The target was a thioredoxin domain-containing protein from Actinomycetota.

Target sequence: MKRVAIAVAVLLLAGCSSPSEKVAGQVVSCESISSSTTENSLVLECLDGGVGASIDSIKGLAVINVWASWCTQCKEEMPILRSFYEKAQDKLLFIGVDVEEASIEDGRKFVENYGITWPNLFDSDGRSRAYFGMGVPVTWFIAADGSVAYKHIGIIKSEKQLISLTSKHLGIEI

Starting minibinder sequence: QDPPLNEKEERELREFFEQYFEFLDEAAEQGLADPGQYAPSYKIKKLVKKYPKLFVEAYKEYKARK

Backbone model:
Amino acid sequence: MKRVAIAVAVLLLAGCSSPSEKVAGQVVSCESISSSTTENSLVLECLDGGVGASIDSIKGLAVINVWASWCTQCKEEMPILRSFYEKAQDKLLFIGVDVEEASIEDGRKFVENYGITWPNLFDSDGRSRAYFGMGVPVTWFIAADGSVAYKHIGIIKSEKQLISLTSKHLGIEI
Amino acid sequence: QDPPLNEKEERELREFFEQYFEFLDEAAEQGLADPGQYAPSYKIKKLVKKYPKLFVEAYKEYKARK
Repeated sequence: MKRVAIAVAVLLLAGCSSPSEKVAGQVVSCESISSSTTENSLVLECLDGGVGASIDSIKGLAVINVWASWCTQCKEEMPILRSFYEKAQDKLLFIGVDVEEASIEDGRKFVENYGITWPNLFDSDGRSRAYFGMGVPVTWFIAADGSVAYKHIGIIKSEKQLISLTSKHLGIEI
Repeated sequence: QDPPLNEKEERELREFFEQYFEFLDEAAEQGLADPGQYAPSYKIKKLVKKYPKLFVEAYKEYKARK
């Protein structure tokens, strides 16, 4: 009797728990990423296994988000990035960069589980680490001339913050 | 006690630790001294655990230049 009552109470509490963070996403091609490739370019493959791009020579306007599937802070900002992307996708290129995965499949599962629908590059060997730095997430703002206008380290805390950074550093209103 | 490294390996690891210290300085400049705002590179965590003496030496040298 007591154990049955405890189980019922647990079920009621579970019904009040936070909803799942998982939102269906899709691993898409990187064909939309426009970049200049030279002999010394930092070329990353596409997370879908197809043709990638030179991440150090992106033709802007662009926002680059660097993430990893094991990164709690990266998971926490995904609802903000999804909402921003819905509004921004016709005004700028939104690019993900998946780094420091145990396997490419872990990165693909993260995309599919966290509602990512923008193109993602994949760093299989850590070659981008000297470029982006040694922590995730980071979010970079690429101006129309391809220069890095701003480098944001750490979690994006709100959609308002991301819209403000975009306006300030890229000159566009979301 | 750190595992042995040849001269090339030690130089490369010191350079790797210095890149991490530079990243920490950049994060601190943005007011992110609290590690809760980002996750450090998994590779840096593993190498610090494996080579703690070299890490401390590299950090002291880095700070002395700053």

All structures were computer models, and the effects on binding were predicted from them rather than measured.

The first step, F23D+E26R+Y42A, was predicted to be severely damaging. In the starting design, which served as the template, Phe23 lay against the target's Gly133, Met134, Gly135 and Ile153, Glu26 against Ile153, and Tyr42 against Trp70. The variant could not be placed reliably. Putting a carboxylate on a nonpolar surface and removing a ring from beside Trp70 were both plausible causes.

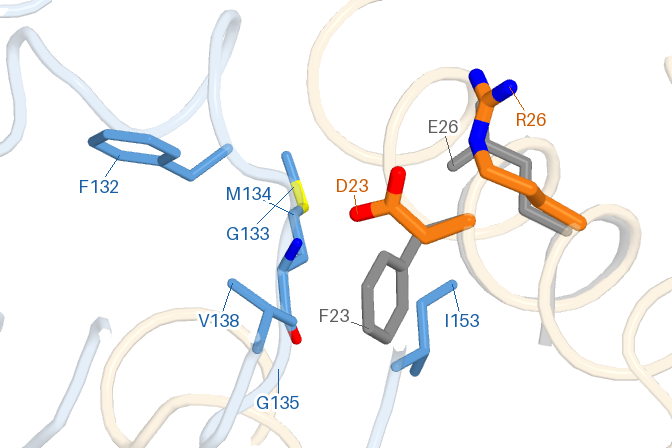
F23D+E26R overlaid on the template's pose near target Met134 and Ile153, with old side chains gray, new ones orange and target residues blue. The close-ups each come from a single predicted structure, whose polar contacts are dashed; a bond that most other predictions lack is treated as absent in the text.

F23Y+Q37M+S41L gave a far poorer predicted binder. Tyr23 kept the ring's contacts, but Met37 and Leu41 exchanged side-chain hydrogen bonds to the target's Lys157 and Glu100 for packing, and the backbone of binder Tyr42 also released Glu100. The added nonpolar contact apparently did not compensate.

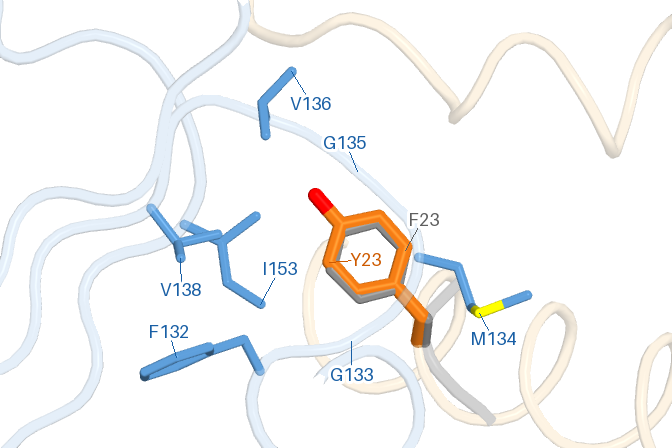
F23Y beside target Gly133, Met134, Gly135 and Ile153.

G36Y+P40F+S41W was predicted to be very harmful. Phe40 reached across the target's Trp70, Met134 and neighbouring residues, but neither Tyr36 nor Trp41 made a lasting contact. The hydrogen bonds from binder Gly36 to Gln73, and from Ser41 to Glu100 and Met134, disappeared, suggesting that the loop could not accommodate so much bulk.

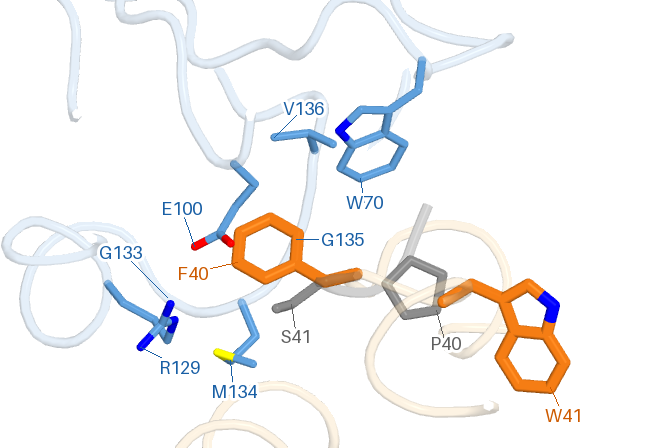
P40F+S41W near target Trp70, Glu100 and Met134.

For Q30V+A39E+K43H, the predicted damage was large, and no dependable binding mode emerged. Binder Gln30 had hydrogen-bonded to the target backbone at Lys151 and Ile153, which a valine side chain cannot do. Glu39 may also have brought a charge too close to the backbone pairing with target Val136.

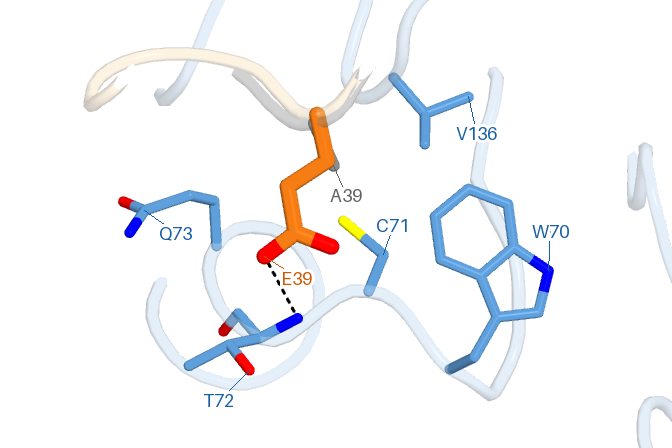
A39E near target Trp70, Gln73 and Val136.

Q19V+A39Y+P40E was also a much poorer predicted binder. Val19 still touched target Met134, and Glu40, like the proline, only grazed the surface. Tyr39, however, lost the backbone pairing with target Val136 and bonded to Gln73 instead, as though the large ring had displaced the loop.

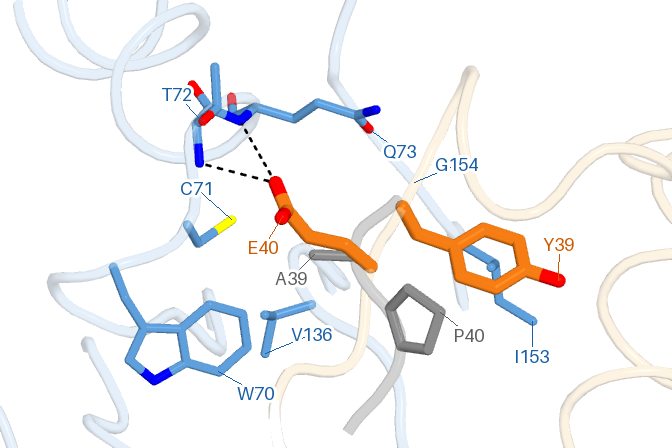
A39Y+P40E near target Trp70, Gln73 and Val136.

F16Y+Y20F+Q37N was predicted to be tolerated, with no clear gain, and the template was retained. Both new rings stayed on target Met134, although binder positions 16 and 43 no longer approached Arg129. Asn37 lost the hydrogen bond to target Lys157 but preserved the backbone pairing with Ile155, probably the more important interaction.

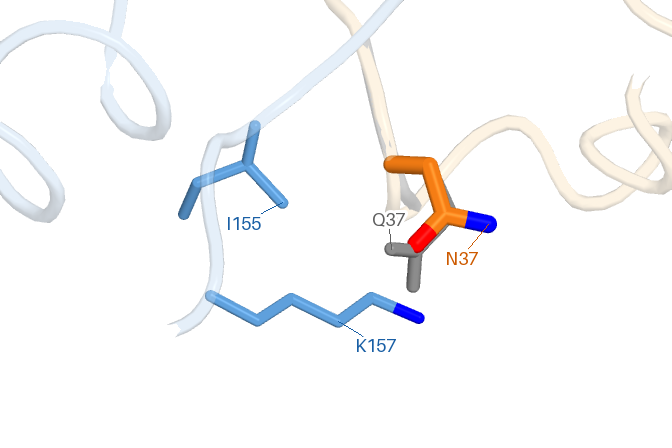
Q37N beside target Ile155 and Lys157.

Q19E+L32F+Q37N was predicted to be harmful. Glu19 gained a salt bridge with target Arg129, Phe32 touched His152 as well as Ile153, and Asn37 kept the glutamine's hydrogen bonds. These contacts did not explain the decline.

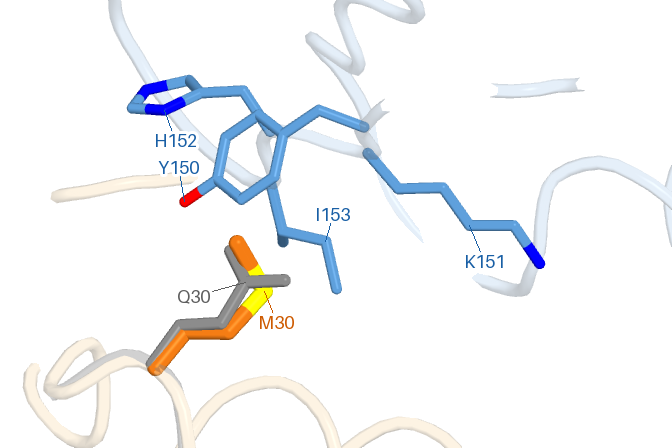
L32F+Q37N near target His152, Ile153, Ile155 and Lys157.

F16E+F23M+P40I produced a far poorer predicted binder, whose position on the target was uncertain. Binder Phe16 and Phe23 had both rested on target Met134, so removing the rings together may have undermined that hydrophobic cluster. Losing Pro40 could also have loosened the binder's loop.

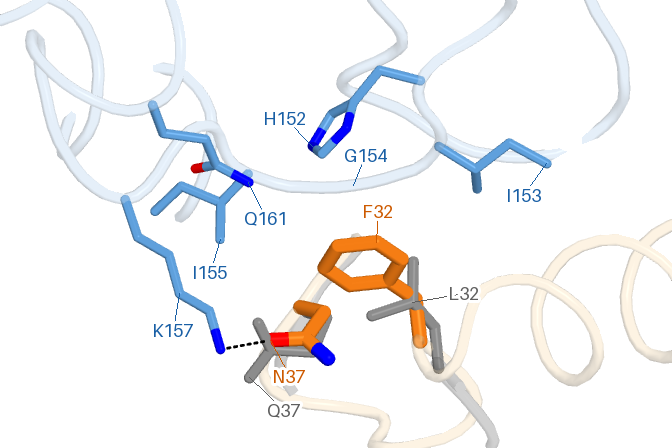
F23M near target Met134, Val138 and Ile153.

F16I+Y38F+K43L was predicted to be advantageous and became the template. Binder Lys43 had held a positive charge near target Arg129, whereas Leu43 packed against that arginine and kept the backbone bond to Glu100. Phe38 shifted from target Ile153 to Gly135, Ile16 only brushed Met134, and the unchanged Phe23 gained contact with Val138. Relief of charge repulsion was a reasonable explanation, although no variant isolated it.

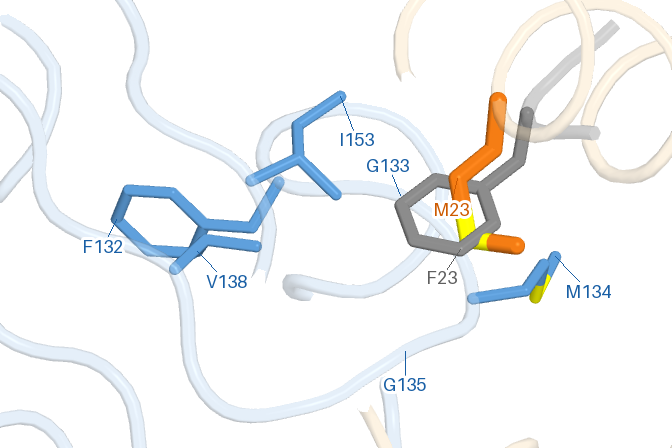

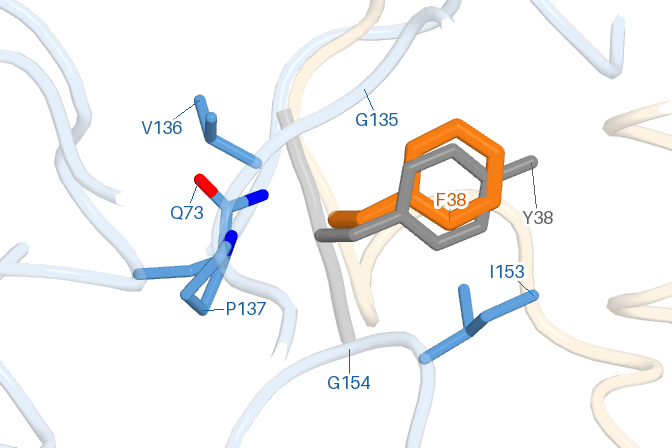

Y38F near target Gly135 and Ile153, with the earlier binder overlaid on the new pose.

L32Q+Q37N+Y42P gave a better predicted binder, and all three substitutions were carried forward. Gln32 retained the leucine's packing on target Ile153 and added a hydrogen bond to its backbone, a suitable role for an amide beside a strand. Asn37 stayed paired with target Ile155. Pro42, at the start of the binder's second helix, where proline is often well accommodated, lay against Trp70 and Glu100. Elsewhere, Ile16 settled onto target Met134 and Ala39 onto Trp70, while Phe38 left Gly135 and Leu43 lost its bond to Glu100. The gain could not be assigned to any one substitution.

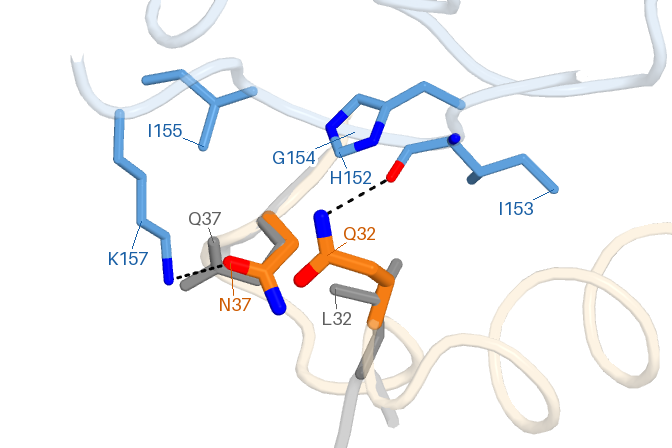
L32Q+Q37N beside target Ile153, Gly154 and Ile155.

Against this template, A27V+F38I+A39L was predicted to be highly damaging. Ile38 and Leu39 made broader contact, the latter reaching target Cys71 and Gln73. However, Val27 scarcely met target Ile153, Gln32 lost its hydrogen bond there, and Phe23 left Val138. Larger side chains at the two alanine positions may have prevented close seating.

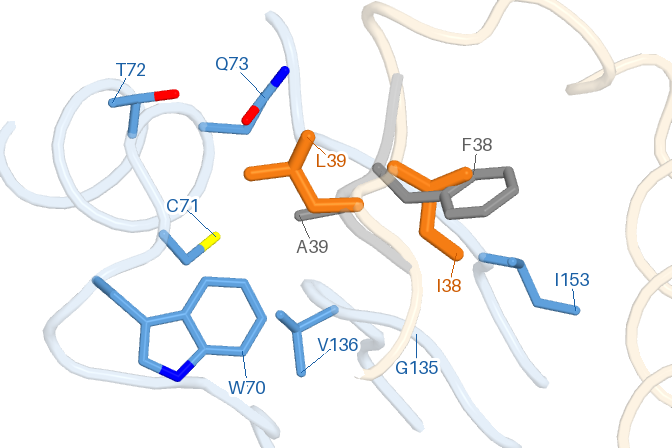
F38I+A39L near target Trp70, Cys71, Gln73 and Val136.

Y20H+Q32M+A58T was predicted to be harmless but no better, so it was not adopted. His20 stayed on target Met134, although Ile16 slipped off, and binder position 58 still made no stable contact. Met32 traded the hydrogen bond for packing across target Ile153 and Gly154, implying that this bond was replaceable.

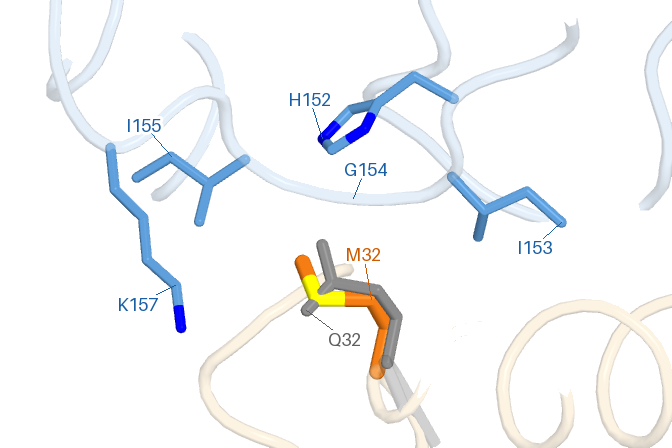
Q32M beside target Ile153 and Gly154.

With F23V+G36T+F38T, the design became a much poorer predicted binder. Both threonines bonded through their backbones to target Gln73, but Val23 no longer reached Gly135, Val138 or Ile153, and binder Ser41 lost its bond to Glu100. Valine seemed too short to span the surface that phenylalanine had covered.

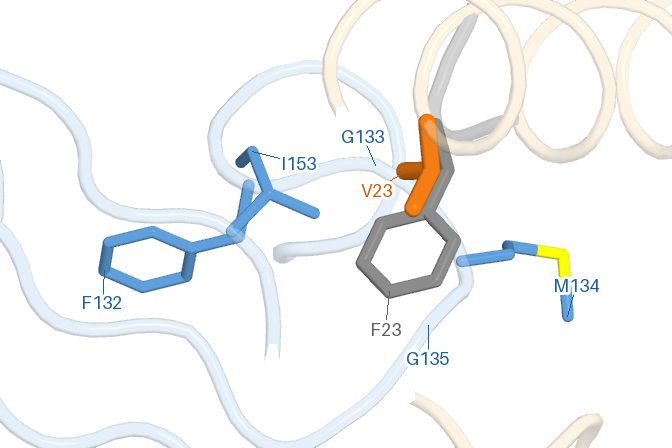
F23V near target Gly133, Met134 and Ile153, with the earlier binder overlaid on the new pose.

F23Y+F38Q+S41Q was predicted to be very harmful. Gln38 hydrogen-bonded to target Gln73, but Tyr23 lost Gly133 and Val138, and Gln41 failed to reproduce the serine's bonds to Glu100 and Met134. The pairing of binder Asn37 with Ile155 also broke. As in the second step, the effect of F23Y could not be separated from that of replacing Ser41.

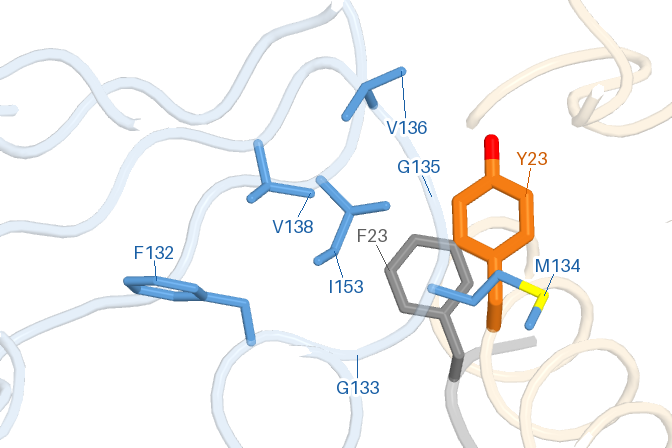
F23Y beside target Met134, Gly135, Val138 and Ile153.

Severe damage was predicted for Q32H+F38N+S41H, which yielded no trustworthy complex. In the template, these positions had hydrogen-bonded to the target's Ile153, Gln73, Glu100 and Met134. The result was consistent with the other bulky replacements of Ser41, although the cause remained unresolved.

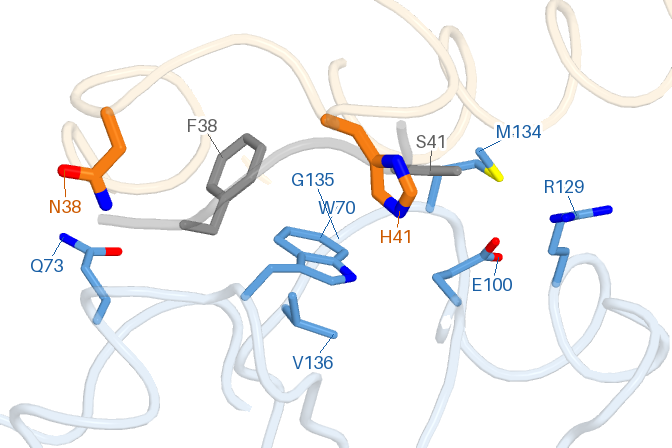
F38N+S41H near target Gln73, Glu100 and Met134.

Q30L+F38E+P42L was a far poorer predicted binder. Leu30 touched target Lys151 but could not replace the glutamine's bonds to the strand backbone, and Glu38 only skimmed a largely nonpolar surface, losing the backbone bond to Gln73. Leu42 stayed on target Trp70. A new salt bridge from binder Glu26 to Lys151 was apparently insufficient compensation.

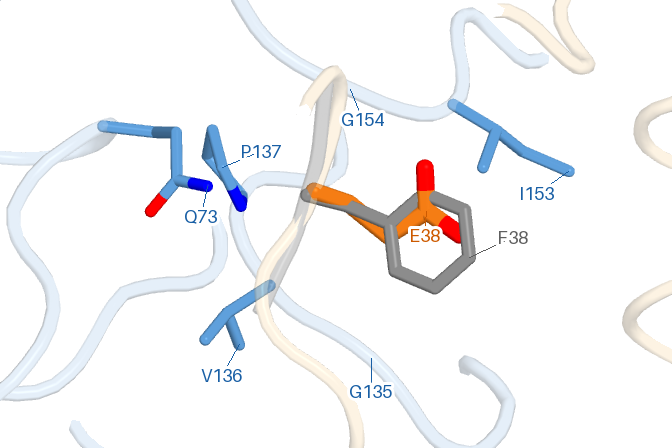
F38E near target Gln73, Val136, Pro137 and Ile153.

F23L+Q30T+Q32E was predicted to be strongly damaging. Leu23 kept most of the ring's contacts but lost target Val138. Thr30 moved onto target Tyr150 and Glu32 formed a salt bridge with Lys157, both giving up their hydrogen bonds to the strand backbone. Again, added charge pairing did not appear to offset the losses.

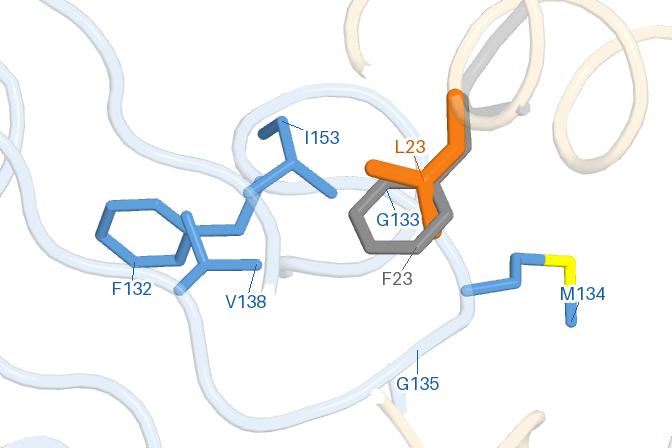
F23L near target Met134, Val138 and Ile153, with the earlier binder overlaid on the new pose.

The best design overall came from the eleventh step and carried F16I+L32Q+Q37N+Y38F+Y42P+K43L. It was a far better predicted binder than the starting design, and its interface was modelled with confidence.

Final sequence: QDPPLNEKEERELREIFEQYFEFLDEAAEQGQADPGNFAPSPLIKKLVKKYPKLFVEAYKEYKARK

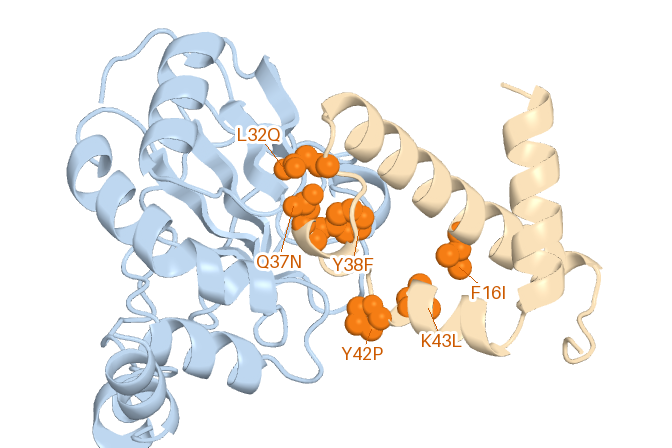
The final complex, with the target pale blue, the binder pale orange and side chains that differ from the start shown as orange spheres.

Taken together, the predictions favored a binder that covered the target's Met134 and Ile153 with nonpolar groups and hydrogen-bonded to the nearby backbone. On the binder's first helix, this meant phenylalanine at position 23 to span that surface, a small alanine at 27, and glutamine at 30 to reach the strand. In the loop, it meant glutamine or methionine at 32, an amide at 37 with its backbone paired to target Ile155, and the small Ala39 and Ser41, paired with Val136 and Met134, the serine also bonding to Glu100. Proline at 42 against target Trp70 and leucine at 43 against Arg129 belonged to the favored combinations. The predictions disfavored variants that replaced binder Phe23 or Gln30, enlarged Ala39 or Ser41, or gained salt bridges while losing bonds to the target backbone. Because substitutions were always made in groups, these preferences for individual positions remained inferences.